The target was the Primosomal protein N' 3' DNA-binding domain-containing protein from Ruthenibacterium lactatiformans.

Target sequence: MTNVVLVRHEADYGFGNYLFETPVDLKKGQRVRVKTRRGESDAIVMHDSAKVDENALAMMVTACHASLPLAPVISVYSFIPVGRGVKNM

Starting nanobody (VHH), numbered sequentially along the chain: EVQLVESGGGLVQPGRSLTLSCAASGFTFGTNLMGWYRQAPGKQRELVALILDRITTYADSVKGRFTISRDNAKNSIYLQMNSLRPEDTALYYCAKFVVPDDAEPGQVDLYWGQGTQVTVSS

Modelled complex:
Amino acid sequence: MTNVVLVRHEADYGFGNYLFETPVDLKKGQRVRVKTRRGESDAIVMHDSAKVDENALAMMVTACHASLPLAPVISVYSFIPVGRGVKNM
Amino acid sequence: EVQLVESGGGLVQPGRSLTLSCAASGFTFGTNLMGWYRQAPGKQRELVALILDRITTYADSVKGRFTISRDNAKNSIYLQMNSLRPEDTALYYCAKFVVPDDAEPGQVDLYWGQGTQVTVSS
């Protein structure tokens, strides 16, 4: 089972949402830090995370032209609201 | 703008069947991945089934009882739910993954309908 989550990067200029793998369950609205090929980024969880099997993961990755393995969520901010800047980049 | 309209929910006794429908409309590109999620009171929304072309997958809790299908001519998906149990009581959402025009690899939007209530009770 892979725990997948859709996030929106906070620094995007009209960029959309992207699939990530998460080691912990996440809920819509949580602020996270993710690791990408280009470095780390702050992001907002757009939908609750979901555990999916290999077939569901393959279908999702194929549909959006992503690559396996999915890049990871690497930390979760506390309950501190957007705008505190604790891990702003 | 993508719009999803679910129908077919209702109150049924355990062991009975229902068929949910989801009609999709609006502007779409690139991908044909759709599915069903459900959310019971006080619980997180969970994946029930996905369909991409003819490939399907199901959550373990519904395998052998539920069947997802697609009618491309009607731009619709369906969920046939057999042998319903009280644990299947939930708000069922149709979902569509949409790859925007000029999307980067891995970029995807996720759209939901308003949901259709399924209640399984004596």
């Amino acid at each position: 089972m892979t725990n997948v989550v859709l996030v929106r990067h906070e620094a995007d200029y009209g960029f959309g949402n992207y699939l990530f793998e998460t080691p912990v369950d996440l809920k819509k609205g949580q602020r996270v830090r993710v690791k990408t090929r280009r470095g780390e980024s702050d992001a907002i969880v757009m939908h609750d995370s979901a555990k999916v099997d290999e077939n569901a993961l393959a279908m999702m990755v194929t549909a959006c032209h992503a690559s396996l393995p999915l890049a990871p969520v690497i930390s979760v901010y506390s309950f501190i609201p957007v705008g505190r800047g604790v891990k702003n980049m | 703008e993508v719009q999803l309209v679910e129908s077919g929910g209702g109150l049924v006794q355990p062991g009975r069947s229902l068929t949910l429908s989801c009609a999709a409309s609006g502007f779409t590109f690139g991908t044909n991945l759709m599915g069903w999620y459900r959310q019971a009171p006080g619980k997180q929304r969970e994946l029930v089934a996905l369909i991409l072309d003819r490939i399907t997958t199901y959550a373990d809790s519904v395998k052998g009882r539920f069947t997802i299908s697609r009618d491309n001519a009607k731009n619709s998906i369906y969920l046939q739910m057999n042998s319903l149990r009280p644990e299947d009581t939930a708000l069922y959402y149709c979902a569509k993954f949409v790859v925007p025009d000029d999307a980067e690899p891995g970029q995807v939007d996720l759209y939901w309908g308003q949901g259709t209530q399924v209640t399984v009770s004596s």

None of these binders was made or tested; all structures and binding effects are computed predictions.

## Step 1: P105T

P105T, in CDR3, was predicted to be strongly affinity-reducing relative to the template, meaning the best design so far. The proline only grazed target Y18, C64 and H65, and threonine still brushed Y18 and H65. So small a change in contacts hardly explains the loss, but proline restricts the backbone and may have held the loop in a useful shape.

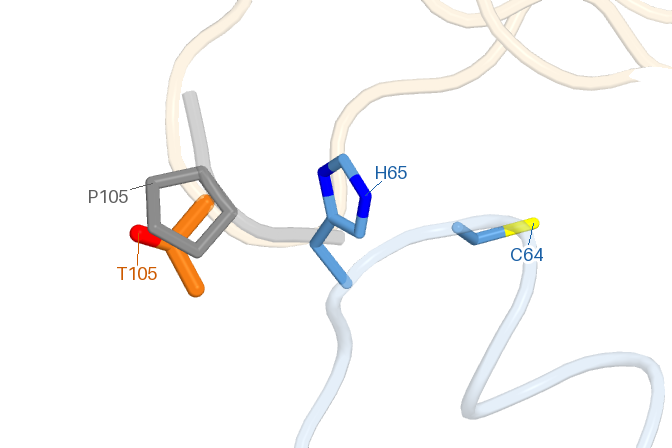
P105T near target C64 and H65, with the old side chain gray, the new one orange and target residues blue. Each close-up shows one of several predicted models, with close polar atoms joined by dashes; the description keeps to bonds found in a majority of the models.

## Step 2: T31L

Predicted affinity after T31L, in CDR1, came out lower. Both threonine and leucine rested against A63 on a target helix, so the larger, greasier side chain found no new partner. The contacts gave no clear reason for the drop, and T31 stayed.

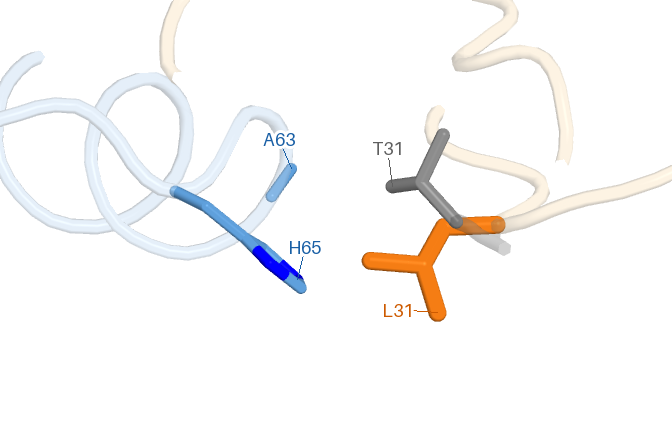
T31L beside target A63 and H65.

## Step 3: D109K

In modelled binding, the D109K variant fell far short of the template. This CDR3 aspartate had hydrogen-bonded to N17 of the target, whereas lysine made no lasting contact. Binder V99 and G106 picked up contacts with target H65, but these apparently could not make up for replacing a short hydrogen-bond acceptor with a long, positive side chain.

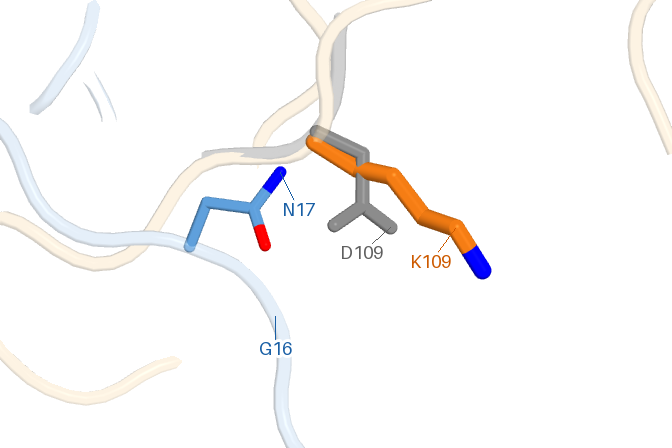
D109K with target G16 and N17.

## Step 4: D109L

The D109L variant's affinity was estimated to be far below the template's. Leucine only skimmed target G16 and N17, and its side chain cannot form hydrogen bonds. Since a neutral residue also fared badly here, the likely problem in both variants was the missing aspartate and its bond to target N17.

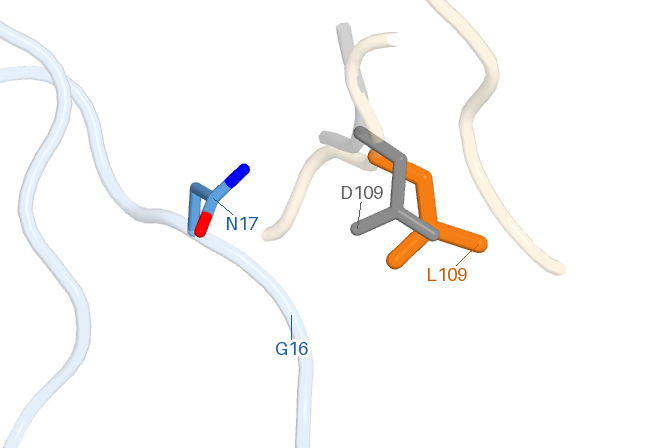
D109L next to target G16 and N17.

## Step 5: F97R

The prediction classed F97R, in CDR3, as strongly affinity-reducing. Phenylalanine had lightly touched target M60, while the arginine variant could not be placed on the target with confidence. There were thus no new contacts to read, although a flexible, charged side chain is plausibly a poor neighbor for that nonpolar methionine.

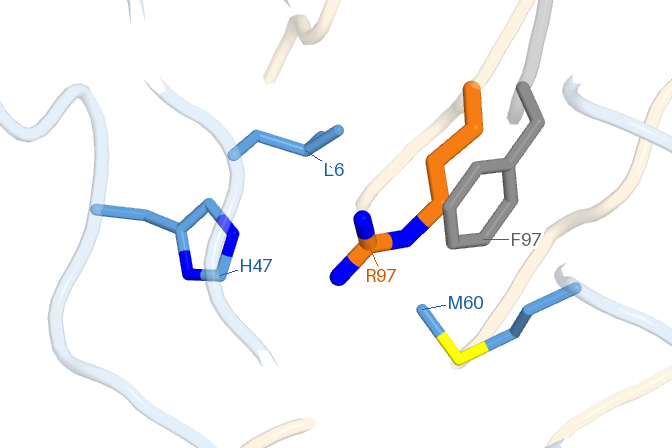
F97R among target L6, H47 and M60.

## Step 6: P105H

Computed affinity following P105H turned out lower. Like threonine, histidine kept light contact with target Y18 and H65 and lost the touch on C64, though the penalty was smaller. Two quite different replacements had now done worse, which fits the idea that proline mattered for the shape of the binder's loop.

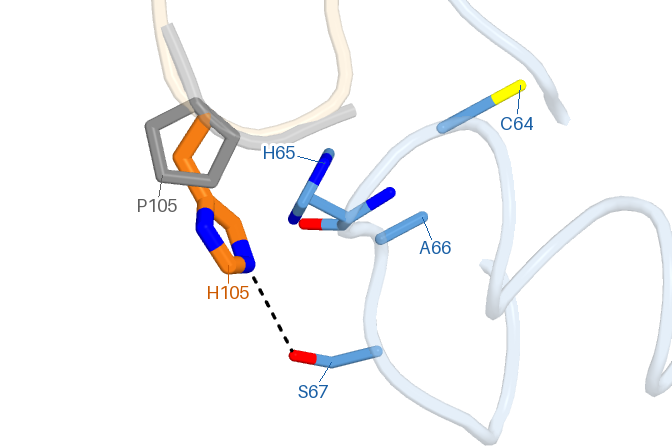
P105H alongside target C64, H65, A66 and S67.

## Step 7: L33T

The L33T variant badly underperformed the template in predicted binding. This CDR1 leucine had nestled against M59, M60 and A63, a nonpolar face of the target helix, and with threonine no reliable bound arrangement emerged. A shorter, more polar side chain probably could not cover that surface. The starting sequence remained the template.

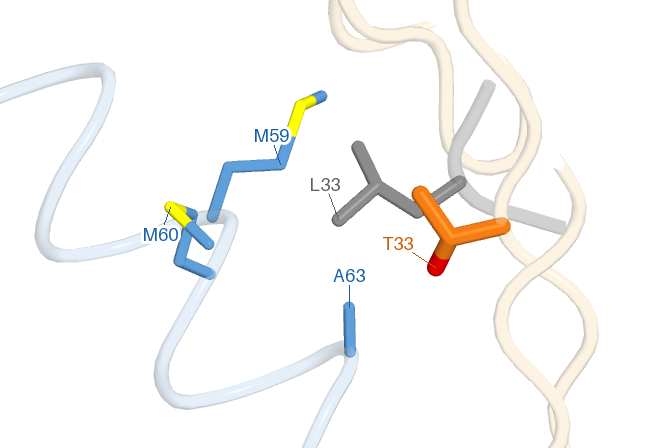
L33T facing target M59, M60 and A63.

## Step 8: L52N

With L52N, in CDR2, affinity was estimated to be higher than the template's. Leucine had made only glancing contact with target M59 and T62, whereas asparagine settled against M59. In the binder's framework, Y37 also gained packing against target A50, and Q44 against target D25.

A polar residue may suit this edge of the patch, or the benefit may have come from how the whole nanobody sat. The L52N variant became the template.

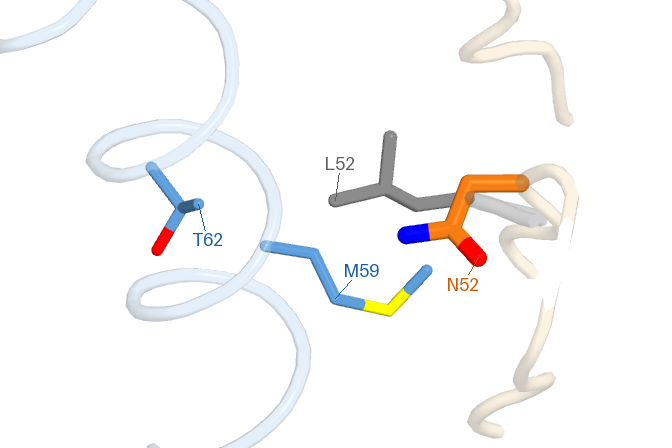
L52N near target M59 and T62.

## Step 9: L50V

L50V, also in CDR2, was classed as strongly affinity-reducing in the model. Leucine had spanned target A56, M59 and M60, but valine reached only M59, and binder V108 lost its packing against target C64 too. Valine is still hydrophobic but a carbon shorter, which suggests that reach mattered here as well as nonpolar character.

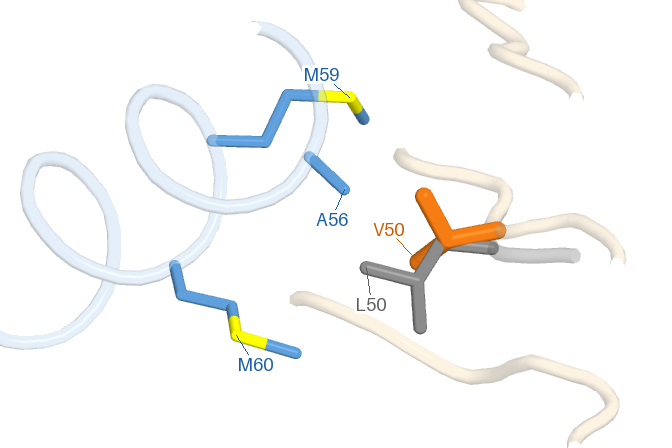
L50V opposite target A56, M59 and M60.

## Step 10: E104F

Predicted affinity after E104F, in CDR3, was essentially unchanged. Glutamate had grazed target Y18 and C64, and phenylalanine grazed only Y18. Putting one aromatic ring near another evidently did not produce close packing, and the template kept E104.

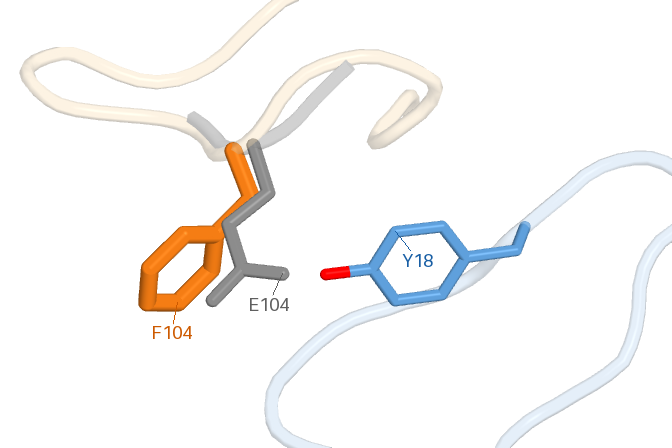
E104F beside target Y18.

## Step 11: G106M

The G106M variant's computed binding trailed the template's by a wide margin. This CDR3 glycine had formed a backbone-to-backbone hydrogen bond with target C64, and the methionine variant had no convincing docked position. Glycine allows close approach and unusual backbone angles, either of which a side chain could have compromised.

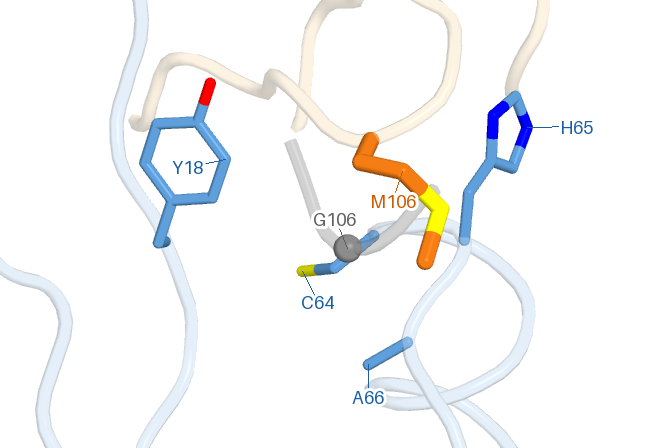
G106M with target Y18, C64, H65 and A66.

## Step 12: L110I

The L110I variant's estimated affinity was higher than that of the template. Leucine, late in CDR3, had leaned on target H47 and hydrogen-bonded to it through the backbone. Isoleucine instead packed against L6 on a target strand. The two side chains are the same size but branch differently, so the gain may reflect a better fit to a nonpolar partner. L110I joined L52N in the template.

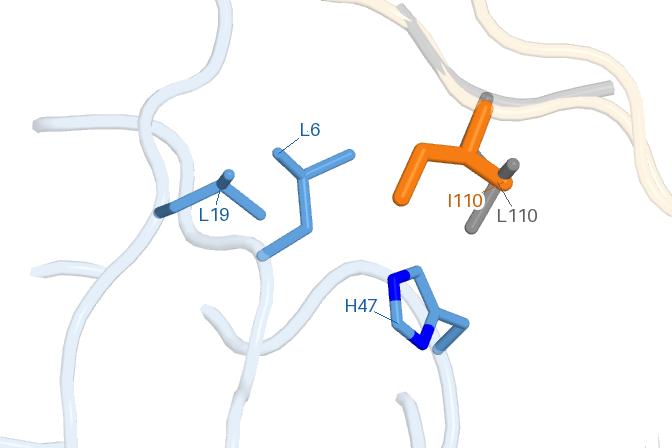
L110I among target L6, L19 and H47.

## Step 13: F97H

F97H was predicted to be roughly affinity-neutral. In this template the phenylalanine packed against target M60, and histidine did likewise. Binder E104 gained packing with target Y18 and binder G106 a backbone hydrogen bond with target L19, while binder V108 lost its packing with target L19 and C64.

Taken with the arginine result, this suggests that a compact aromatic ring suited the position, even a more polar one. F97 was retained.

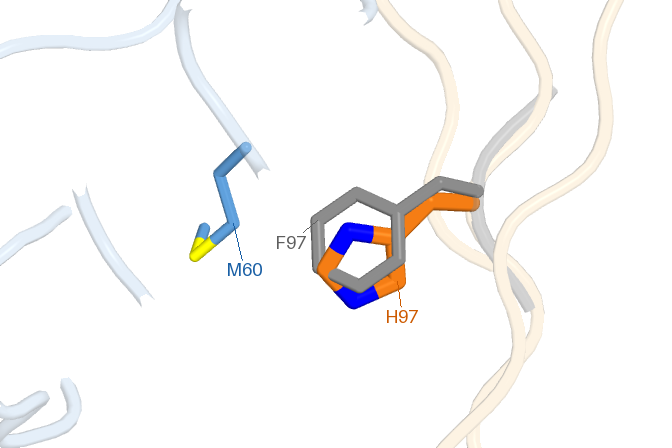
F97H next to target M60.

## Step 14: G106W

Modelled affinity following G106W came out lower. The backbone hydrogen bond to target C64 disappeared, and tryptophan merely brushed target F15, G16, N17 and Y18. Contacts shifted elsewhere too: binder Y37 left target A50, and binder Q44 traded hydrogen bonds with target N3 and D25 for one with the backbone of target L26.

The nanobody seemed to accommodate the ring by sitting differently. Tryptophan cost less than the smaller methionine, so losing glycine is a likelier common cause than bulk alone.

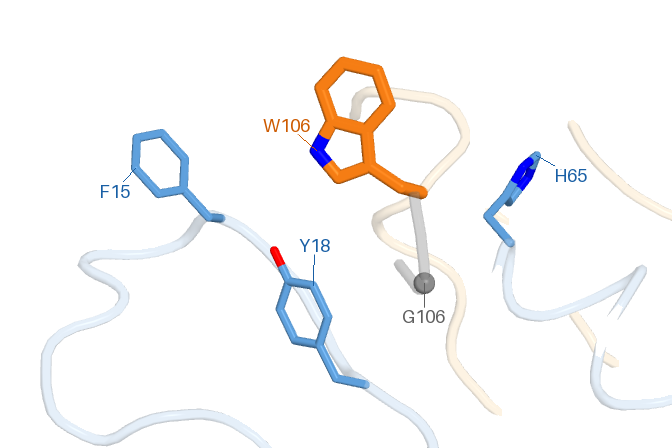
G106W near target F15, Y18 and H65, with the old binder laid onto the new pose.

## Step 15: T57I

The T57I variant greatly underperformed the template in predicted binding. This CDR2 threonine had lain against N55, A56 and M59 of the target helix, and isoleucine yielded no trustworthy complex. Both residues branch at the beta carbon, so the extra bulk or the loss of the hydroxyl beside polar N55 may have been responsible.

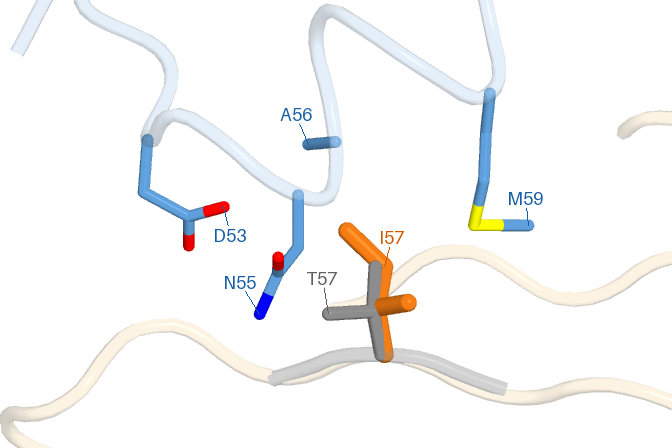
T57I with target D53, N55, A56 and M59, the variant laid onto the earlier design's pose.

## Step 16: V108Y

Affinity for the V108Y variant was estimated to be much lower than the template's. The CDR3 valine had done two jobs, pairing its backbone with that of target N17 and tucking its side chain against target L19 and C64. With tyrosine, the binder's placement became uncertain. The large ring probably did not fit there without disturbing the backbone pairing.

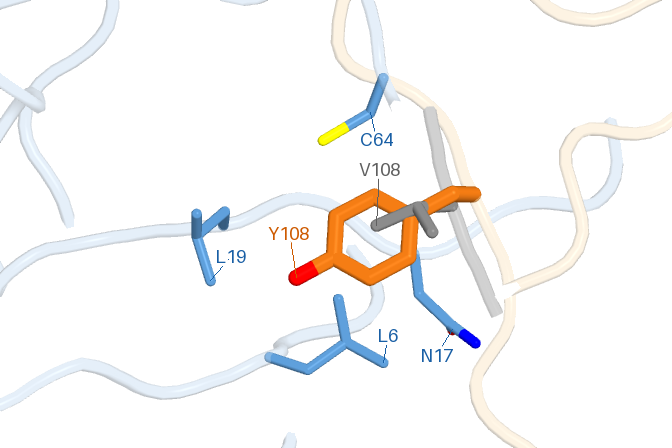
V108Y among target L6, N17, L19 and C64.

## Step 17: I110D

The calculation classed I110D as strongly affinity-reducing. Isoleucine had packed against target L6, and the aspartate variant found no dependable binding position. Burying a carboxylate against leucine means stripping away its water with little in return, which would explain why both nonpolar residues did better here.

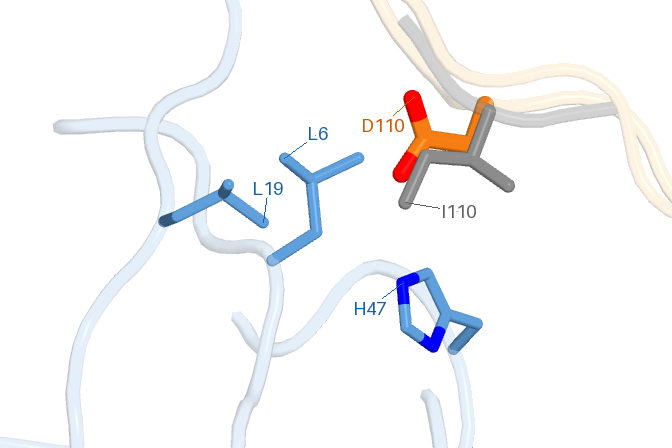
I110D near target L6, L19 and H47, the variant laid onto the earlier design's pose.

## Step 18: I51V

Predicted affinity after I51V, in CDR2, stayed about the same. Isoleucine and valine each made only marginal contact with target M59, so trimming a carbon probably removed little from the interface. The substitution was not carried forward.

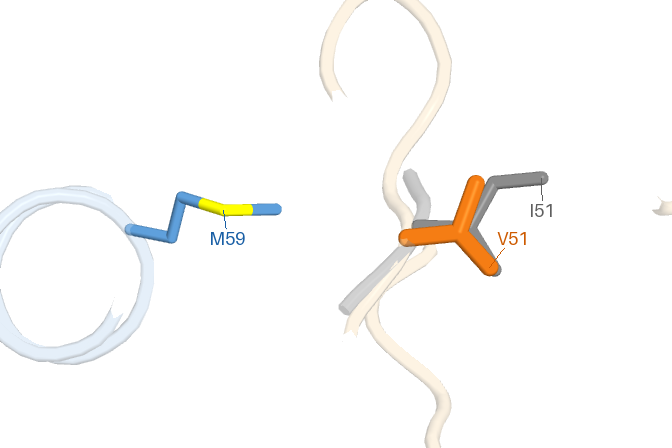
I51V beside target M59.

## The final design and what the target favored

The best design carried L52N and L110I. It was predicted to bind better than the starting nanobody, with moderate confidence in the modelled interface.

Final sequence: EVQLVESGGGLVQPGRSLTLSCAASGFTFGTNLMGWYRQAPGKQRELVALINDRITTYADSVKGRFTISRDNAKNSIYLQMNSLRPEDTALYYCAKFVVPDDAEPGQVDIYWGQGTQVTVSS

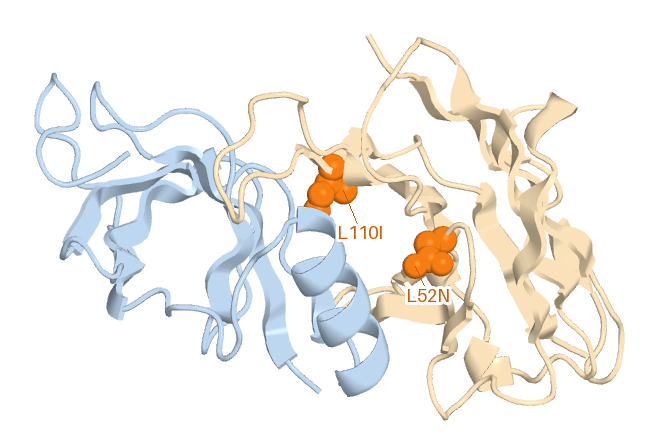
The whole final complex, with the target pale blue, the binder pale orange and the side chains that differ from the start as orange spheres.

On the target helix around M59 and M60, the predictions favored a binder with full-length leucines at 33 and 50, small threonines at 31 and 57, asparagine at 52, and a ring such as phenylalanine or histidine at 97. Further along CDR3, they favored proline at 105, glycine at 106 for the backbone bond to target C64, and a compact valine at 108 and aspartate at 109 to engage target N17. Binder position 110 did best with isoleucine against target L6. Framework residues Y37, Q44, R45, L47 and W112 added contacts in the final model but were never varied.

Binder positions 51 and 104 tolerated the one substitution tried at each. The predictions argued against shortening the helix-facing leucines, putting arginine at 97 or aspartate at 110, enlarging 31, 57, 106 or 108, and giving up P105 or D109.